Engineer: The target is a transposase zinc-ribbon domain-containing protein from Deinococcus ruber, possibly just one domain of it: MPDSQRASGSYTRGMKHAAMRIENFIEEVWVVCPHCSATGYIRWAFRGSAQLVCPTCSATRERKVNRWTYGIAFDPFFQLPLRLQTPLKMKTLWAYNPAHLAYLKAFLLDPKRDVAASFSSTVVERLPRWLLTTRRRELERAFARIERPK

The starting design is a 66-residue minibinder: SAREVIEEARRVLRDPNASAEELDRMAGALALYLIYMGGEMTLEEIEEIFRLRRELLEAARAKRAQ

Predicted structure:
Amino acid sequence: MPDSQRASGSYTRGMKHAAMRIENFIEEVWVVCPHCSATGYIRWAFRGSAQLVCPTCSATRERKVNRWTYGIAFDPFFQLPLRLQTPLKMKTLWAYNPAHLAYLKAFLLDPKRDVAASFSSTVVERLPRWLLTTRRRELERAFARIERPK
Amino acid sequence: SAREVIEEARRVLRDPNASAEELDRMAGALALYLIYMGGEMTLEEIEEIFRLRRELLEAARAKRAQ
């Protein structure tokens, strides 16, 4: 079948559909642009490519997606520093994008995150142990640092 | 394991009493699992997590529209 069936992605021509994909939790990674240090954006598709675009200086990069890199403060595709990061306890608190950051904040600062009680449901056990044991006040300060306008 | 988190997401998605907030939280949990464990997953598992996350977000949106 010709490319016209991939153009049934015309389903995404609706303004609401395009807007909803912009703030995707994991599909857009915010990085430090390697050319100008402004915010660059990496978008990727499963079984496709990852593409870096910096709107400030027009830098671009592209590569095929075939694996994820483990949780470090660098993007999984080009190993660029994440835009959203701050030092914390000899480690780094980091997030791929604002939605990821908001999720971490909501979970980590929730007073009911008792590991035994609220924990049975999901993947929160897979967060780094050092982060899970960081005191609330330190977490609050770290989130405030990441969230300040630059 | 990836199988366990996939099964949990399917249970939440099929629960008629799941709130929009619960659906969103499960979608975020899938994304978090992928971020931290994706290097240890097969491409098929990654694809399924991606699909389930989309379905959970759509379900949450539908709940809020009611």
């Amino acid at each position: 079948m010709p490319d016209s069936q991939r153009a049934s992605g015309s389903y995404t021509r609706g303004m609401k559909h395009a807007a909803m994909r912009i703030e995707n939790f994991i599909e857009e990674v915010w990085v430090v642009c390697p050319h100008c240090s402004a915010t660059g954006y990496i978008r990727w598709a499963f079984r496709g490519s990852a593409q870096l675009v910096c709107p400030t200086c027009s830098a671009t990069r592209e590569r095929k997606v075939n694996r994820w890199t483990y949780g470090i403060a660098f993007d999984p595709f080009f190993q660029l520093p994440l835009r959203l990061q701050t030092p914390l306890k000899m480690k780094t608190l980091w997030a791929y994008n604002p939605a990821h950051l908001a999720y971490l904040k909501a979970f980590l600062l929730d007073p009911k995150r008792d590991v035994a009680a609220s924990f049975s449901s999901t993947v929160v056990e897979r967060l780094p142990r050092w982060l899970l044991t960081t005191r609330r006040r330190e977490l609050e300060r770290a989130f405030a640092r990441i969230e300040r306008p630059k | 394991s990836a199988r366990e988190v996939i099964e949990e997401a399917r249970r939440v998605l099929r629960d008629p009493n799941a709130s929009a907030e619960e659906l969103d939280r499960m979608a975020g949990a899938l994304a978090l699992y992928l971020i931290y464990m994706g290097g240890e997953m097969t491409l098929e598992e990654i694809e399924e997590i991606f699909r389930l996350r989309r379905e959970l977000l759509e379900a949450a949106r539908a709940k809020r529209a009611q």

Where do they meet?

Analyst: The target offers a largely hydrophobic surface, including Phe25, Ile26, Trp44, Phe46, Trp68, Tyr70, Trp94, Tyr103 and Leu127, alongside charged residues such as Arg21, Glu23 and Arg126. The binder covers it mainly with helices 2 and 3. All structures and outcomes here come from computation, with nothing measured in the lab.

Engineer: The first step changes the binder's Ala29 to Thr and Ile35 to Met. Ala29 rests on the target's Val123, and Ile35 on its Ile26, Trp94, Tyr96 and His100.

Analyst: The variant ranks lower, with no reliable placement on the target, so the starting design remains the incumbent. Methionine may fill that aromatic pocket less well than branched isoleucine, but either substitution could be responsible.

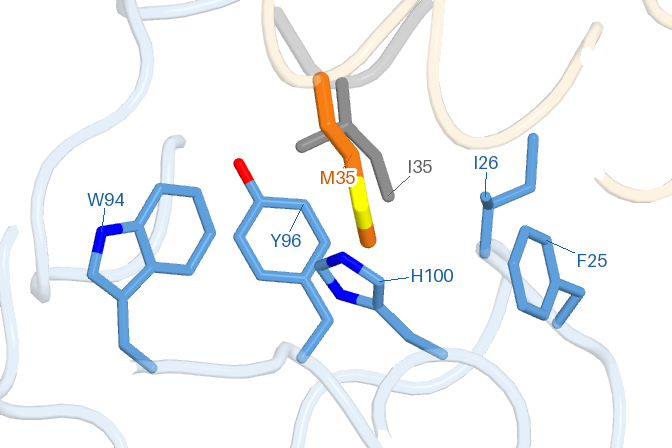
Ile35 to Met, overlaid on the earlier pose near the target's Ile26, Trp94 and Tyr96, with the old side chain gray, the new one orange and target residues blue. The close-ups each come from a single predicted structure, whose polar contacts are dashed; the discussion ignores those that don't recur across predictions.

Engineer: What about Met37 to His with Leu43 to Glu? Met37 grazes the target's Arg126, and Leu43 lies against its Phe46.

Analyst: The pair is predicted to improve binding, and both carry forward. His37 packs against the target's Arg126 and hydrogen-bonds to its backbone, while Glu43 has no lasting contact. The binder's Ile35 gains a backbone hydrogen bond to the target's Gly71, though Leu34 leaves target Trp68. The new bonds plausibly anchor helix 2.

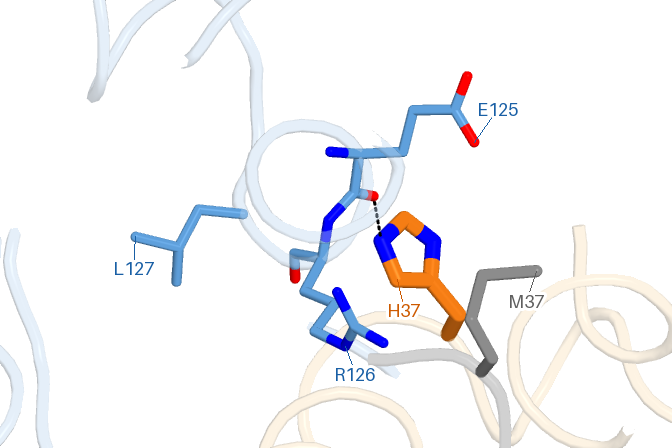
Met37 to His, beside the target's Glu125, Arg126 and Leu127.

Engineer: And Asp24 to Ile? The aspartate only brushes the target's Ile22.

Analyst: It is predicted to be tolerated, ranking about level, and the incumbent stays. Ile24 reaches the target's Ala19, and the binder's Arg53 and Leu57 meet target Glu23, while Ile35 loses target Phe25. These gains and losses may cancel.

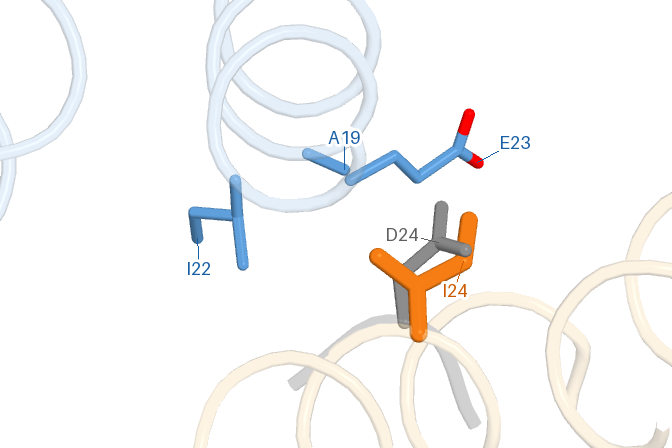
Asp24 to Ile, near the target's Ala19, Ile22 and Glu23.

Engineer: Now take Asp24 to Glu, with Glu22 to Gln and Arg54 to Ser. Neither Glu22 nor Arg54 has a consistent target contact.

Analyst: This ranks far higher and becomes the incumbent. Glu24 forms a salt bridge with the target's Arg21, Ser54 skims its Phe46, and Gln22 makes no regular contact. The binder shifts, bringing Ala31 onto target Glu23 and Leu32 onto target Ile22, while Glu47 trades target Phe46 and Arg47 for Trp68. Glutamate's extra reach may favor this seating, although its effect cannot be separated from the other two substitutions.

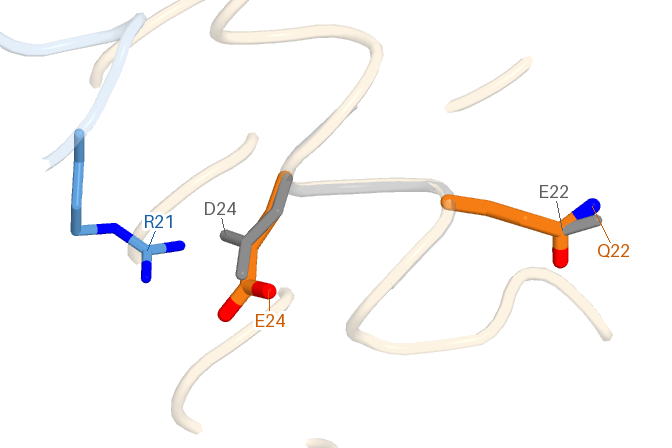
Asp24 to Glu and Glu22 to Gln with the target's Arg21, the old binder overlaid on the new pose.

Engineer: How do Gly38 to Ser and Glu43 to Asn fare? Gly38 lightly touches the target's Tyr70, and Glu43 its Asn66, Arg67 and Trp68.

Analyst: They are predicted to destabilize the complex substantially and are dropped. Ser38 packs against the target's Tyr70 and Asn43 against its Trp68, so added contact need not help. Serine may crowd a close approach, or losing a negative charge near target Arg67 may matter.

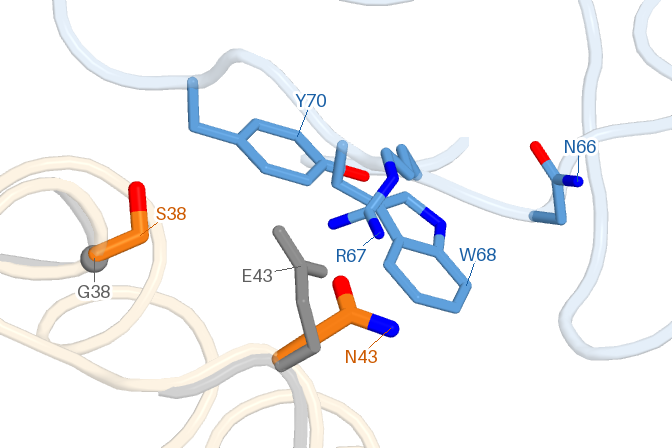
Glu43 to Asn and Gly38 to Ser by the target's Arg67, Trp68 and Tyr70, the old binder overlaid on the new pose.

Engineer: Consider Gly28 to Ser and Glu47 to Asp. Gly28 just reaches the target's Ile22 and Glu23, and Glu47 leans on its Trp68.

Analyst: The result ranks far below the incumbent. Ser28 meets the target's Phe25, and Asp47 contacts its Phe46 and forms a salt bridge with its Arg47. The binder moves, losing the Ala31 and Leu32 contacts with target Glu23 and Ile22. That partly restores the earlier seating, which the salt bridge apparently cannot make up for.

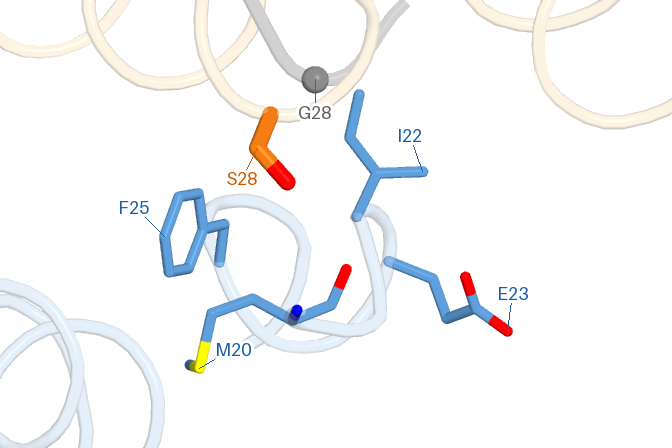
Gly28 to Ser, near the target's Ile22, Glu23 and Phe25.

Engineer: What does Tyr36 to Arg do? The tyrosine sits against the target's Trp94, Leu127 and Pro128, and both packs on and hydrogen-bonds to its His100.

Analyst: It is predicted to be severely damaging, leaving no credible pose, and is discarded. Arginine would put a charge into a mostly nonpolar pocket and remove the ring that seems to fit it.

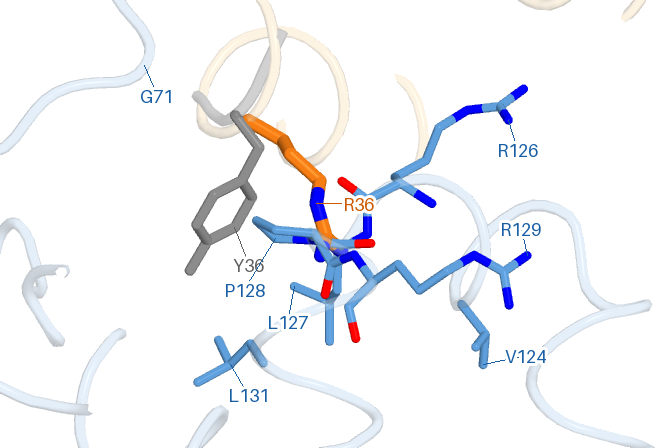
Tyr36 to Arg, overlaid on the earlier pose near the target's Gly71, Leu127 and Pro128.

Engineer: Suppose Leu32 goes to Asn and Glu43 to Phe. Leu32 contacts the target's Ile22 and Tyr103, while Glu43 skirts its loop from Asn66 to Trp68.

Analyst: The design ranks much lower and cannot be placed with confidence, so neither is kept. Polar asparagine probably suits leucine's hydrophobic neighbors poorly, though the bulky phenylalanine could contribute.

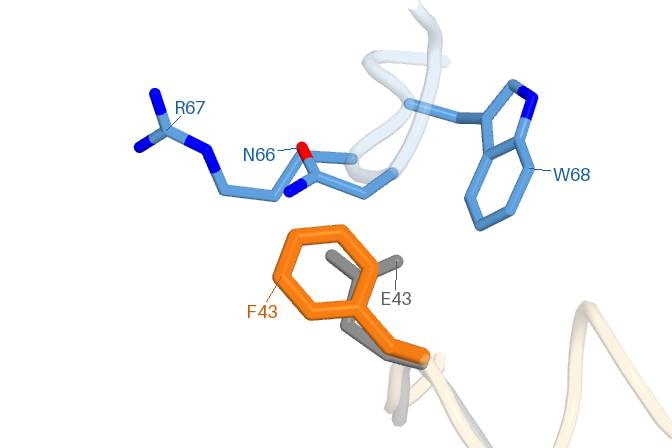
Glu43 to Phe, overlaid on the earlier pose beside the target's Asn66, Arg67 and Trp68.

Engineer: And Leu32 to Val alone, at that same contact with target Ile22 and Tyr103?

Analyst: That is predicted to impair binding sharply, and leucine stays. Val32 touches the target's Phe25, Tyr103 and Leu127, but no longer Ile22. The pose shifts, and the binder's Arg53 loses a hydrogen bond to target Asn24. Hydrophobicity alone seems insufficient, as valine is shorter and less suited to a helix.

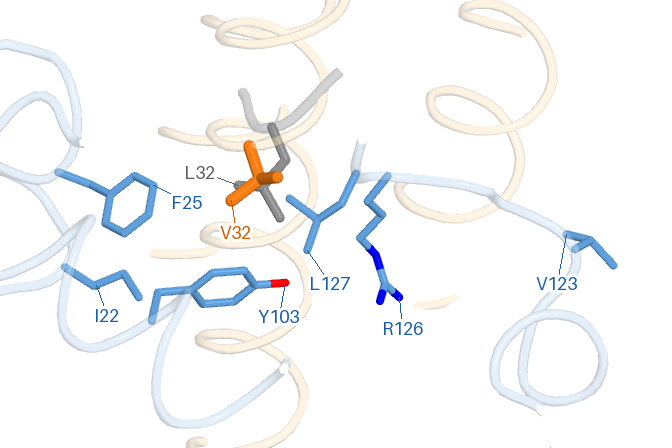
Leu32 to Val, among the target's Ile22, Phe25, Tyr103 and Leu127.

Engineer: What of Leu32 to Arg with Ile46 to Leu? Besides that Leu32 contact, this alters Ile46's packing against the target's Trp68 and Tyr70.

Analyst: A large destabilization of the complex is predicted, with no dependable pose, and the incumbent holds. A charge among hydrophobic residues is the likelier cause, consistent with position 32 needing leucine's shape and character. The effect of Leu46 alone is unknown.

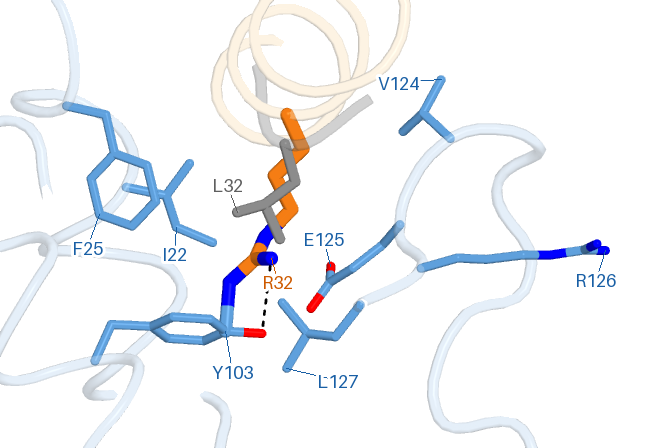
Leu32 to Arg, near the target's Ile22, Phe25, Tyr103 and Arg126.

Engineer: This step returns His37 to Met. The histidine lies along the target's Arg126 and hydrogen-bonds to its backbone.

Analyst: The reversion ranks far lower, so His37 remains. Methionine still packs against target Arg126 but lacks the hydrogen bond. The binder shifts and loses contacts with the target's Ile22, Glu23 and Asn24. This isolates a contribution from histidine, whose bond probably helps hold the seating.

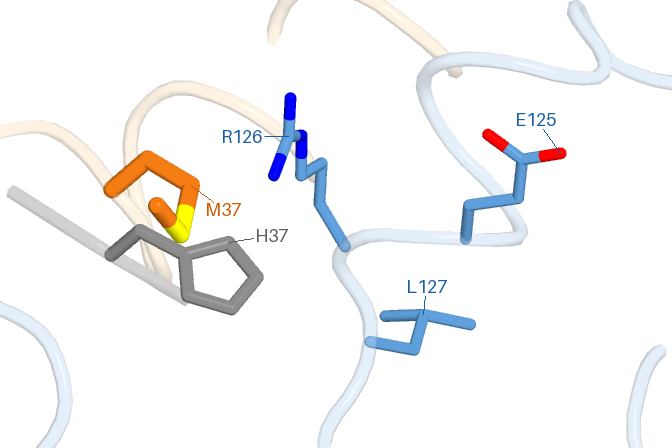
His37 to Met, beside the target's Glu125, Arg126 and Leu127.

Engineer: How about Tyr36 to Met and Phe50 to Val? Tyr36 occupies the target's Trp94 and His100 pocket, and Phe50 contacts its Ile26, Trp44, Phe46 and Trp68.

Analyst: Together they are predicted to be highly damaging and are not adopted. No convincing pose emerges. Each removes a ring from an aromatic patch, so either could cause the loss.

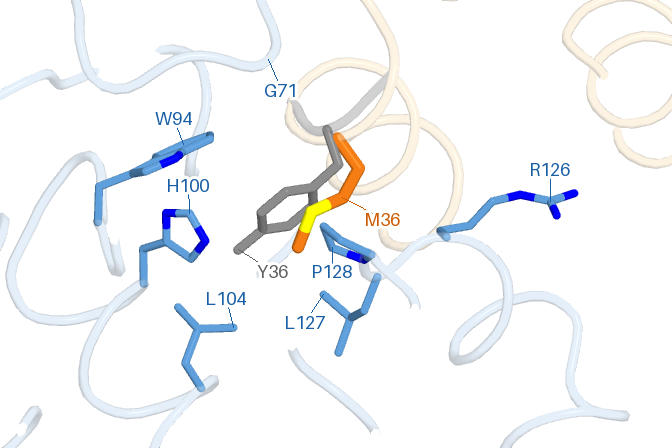
Tyr36 to Met, overlaid on the earlier pose near the target's Trp94, His100 and Pro128.

Engineer: And Ile49 to Phe, on helix 3? The isoleucine has no persistent target contact.

Analyst: It is predicted to be advantageous, giving a new incumbent. Phe49 has no such contact either. The binder's Arg53 gains packing against target Glu27, while Arg64 approaches the like-charged target Arg21. The contacts do not clearly explain the gain, which might come from packing within the binder.

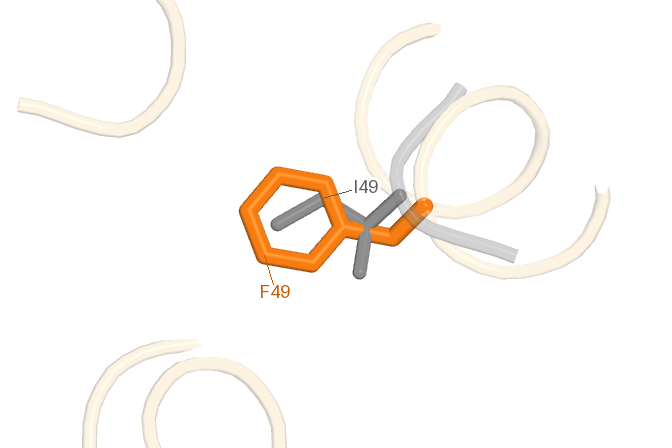
Ile49 to Phe, with no target residue close enough to be drawn.

Engineer: What happens with Tyr36 to Leu? The tyrosine still contacts the target's Trp94, Leu127 and Pro128 and hydrogen-bonds to its His100.

Analyst: It ranks much lower, without a trustworthy pose, and tyrosine is retained. Like the arginine and methionine variants, it suggests that this pocket needs the ring, the hydrogen bond or both.

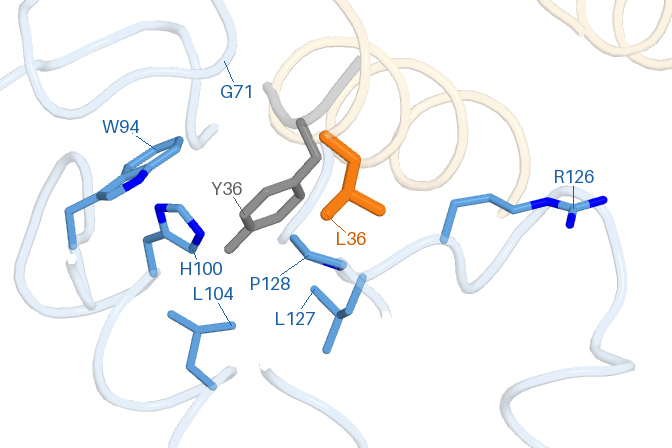
Tyr36 to Leu, overlaid on the earlier pose near the target's Trp94, His100 and Leu127.

Engineer: Take Ala31 to Asn, Ile35 to Ser and Arg53 to Lys. Ala31 touches the target's Glu23, and Ile35 fills the pocket by its Ile26 and Trp94. Arg53 hydrogen-bonds to the target's Asn24 and Glu23 backbone, and forms a salt bridge with its Glu27.

Analyst: The trio is predicted to impair binding greatly, with no settled placement, and is set aside. Serine would leave the pocket underfilled, asparagine might crowd the helix, and lysine has fewer hydrogen-bond donors. Their shares are unresolved.

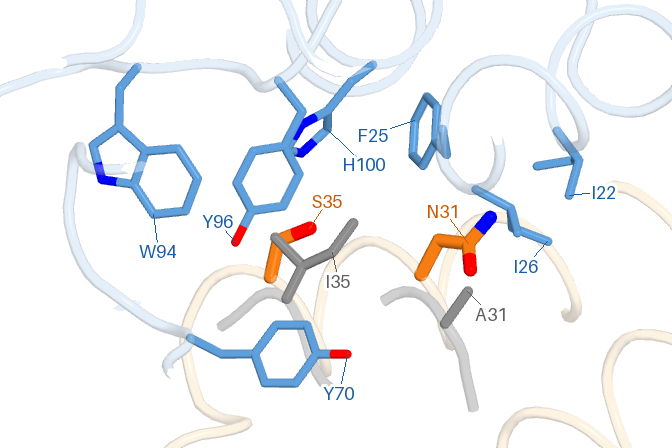
Ile35 to Ser and Ala31 to Asn, near the target's Phe25, Ile26, Trp94 and Tyr96.

Engineer: What about Ala29 to Ser, Leu34 to Thr and Phe50 to Leu? Ala29 now has no steady partner. Leu34 contacts the target's Ile26 and Tyr70, and Phe50 its Trp44, Phe46, Trp68 and Tyr70.

Analyst: This ranks far lower, leaving the incumbent in place. Ser29 brushes the target's Val123 and Arg126, Thr34 only grazes its Trp68 and Tyr70, and Leu50 loses Tyr70. The binder's Glu8 gains a salt bridge to target Arg126, but Arg53's bond to target Asn24 goes. Thinner hydrophobic packing is a plausible cause.

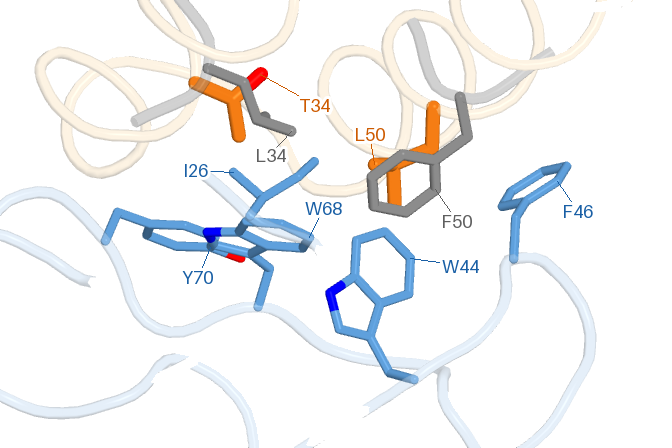
Phe50 to Leu and Leu34 to Thr, near the target's Ile26, Trp44, Phe46, Trp68 and Tyr70.

Engineer: Which design is best overall?

Analyst: The one carrying Glu22 to Gln, Asp24 to Glu, Met37 to His, Leu43 to Glu, Ile49 to Phe and Arg54 to Ser. It ranks far above the start, with a confidently predicted interface: SAREVIEEARRVLRDPNASAEQLERMAGALALYLIYHGGEMTEEEIEEFFRLRSELLEAARAKRAQ

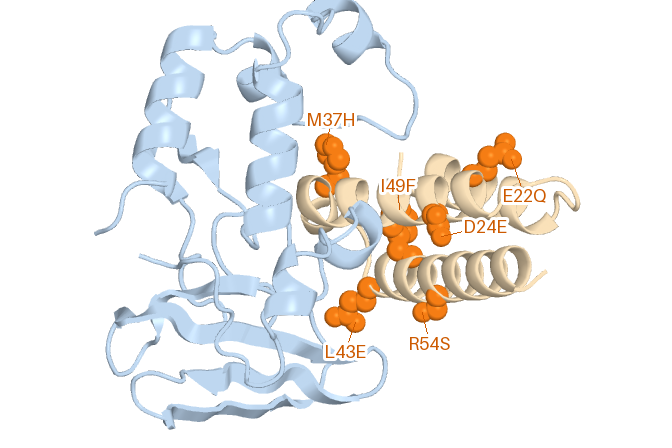
The final complex, with the target pale blue, the binder pale orange and side chains that differ from the start as orange spheres.

Engineer: What does this target want from a binder?

Analyst: The predictions favor a hydrophobic center on helix 2, with Leu32 against the target's Ile22, Phe25 and Tyr103, and Tyr36 against its Trp94 and bonded to its His100. They also prefer histidine to methionine at 37, although its bond is not a steady feature of the final model. Leu34, Ile35, Ile46 and Phe50 cover the target's Ile26 and surrounding aromatics, but the evidence for each comes from combined substitutions.

Around that center, the favored design pairs Glu24 with target Arg21, and Arg53 with target Asn24 and Glu27. It keeps glycine at 28 and 38, and phenylalanine at 49, off the interface. The predictions argue against shrinking the central side chains, making them polar or charged, or adding contacts at the cost of the binder's seating along the target's Ile22 to Asn24.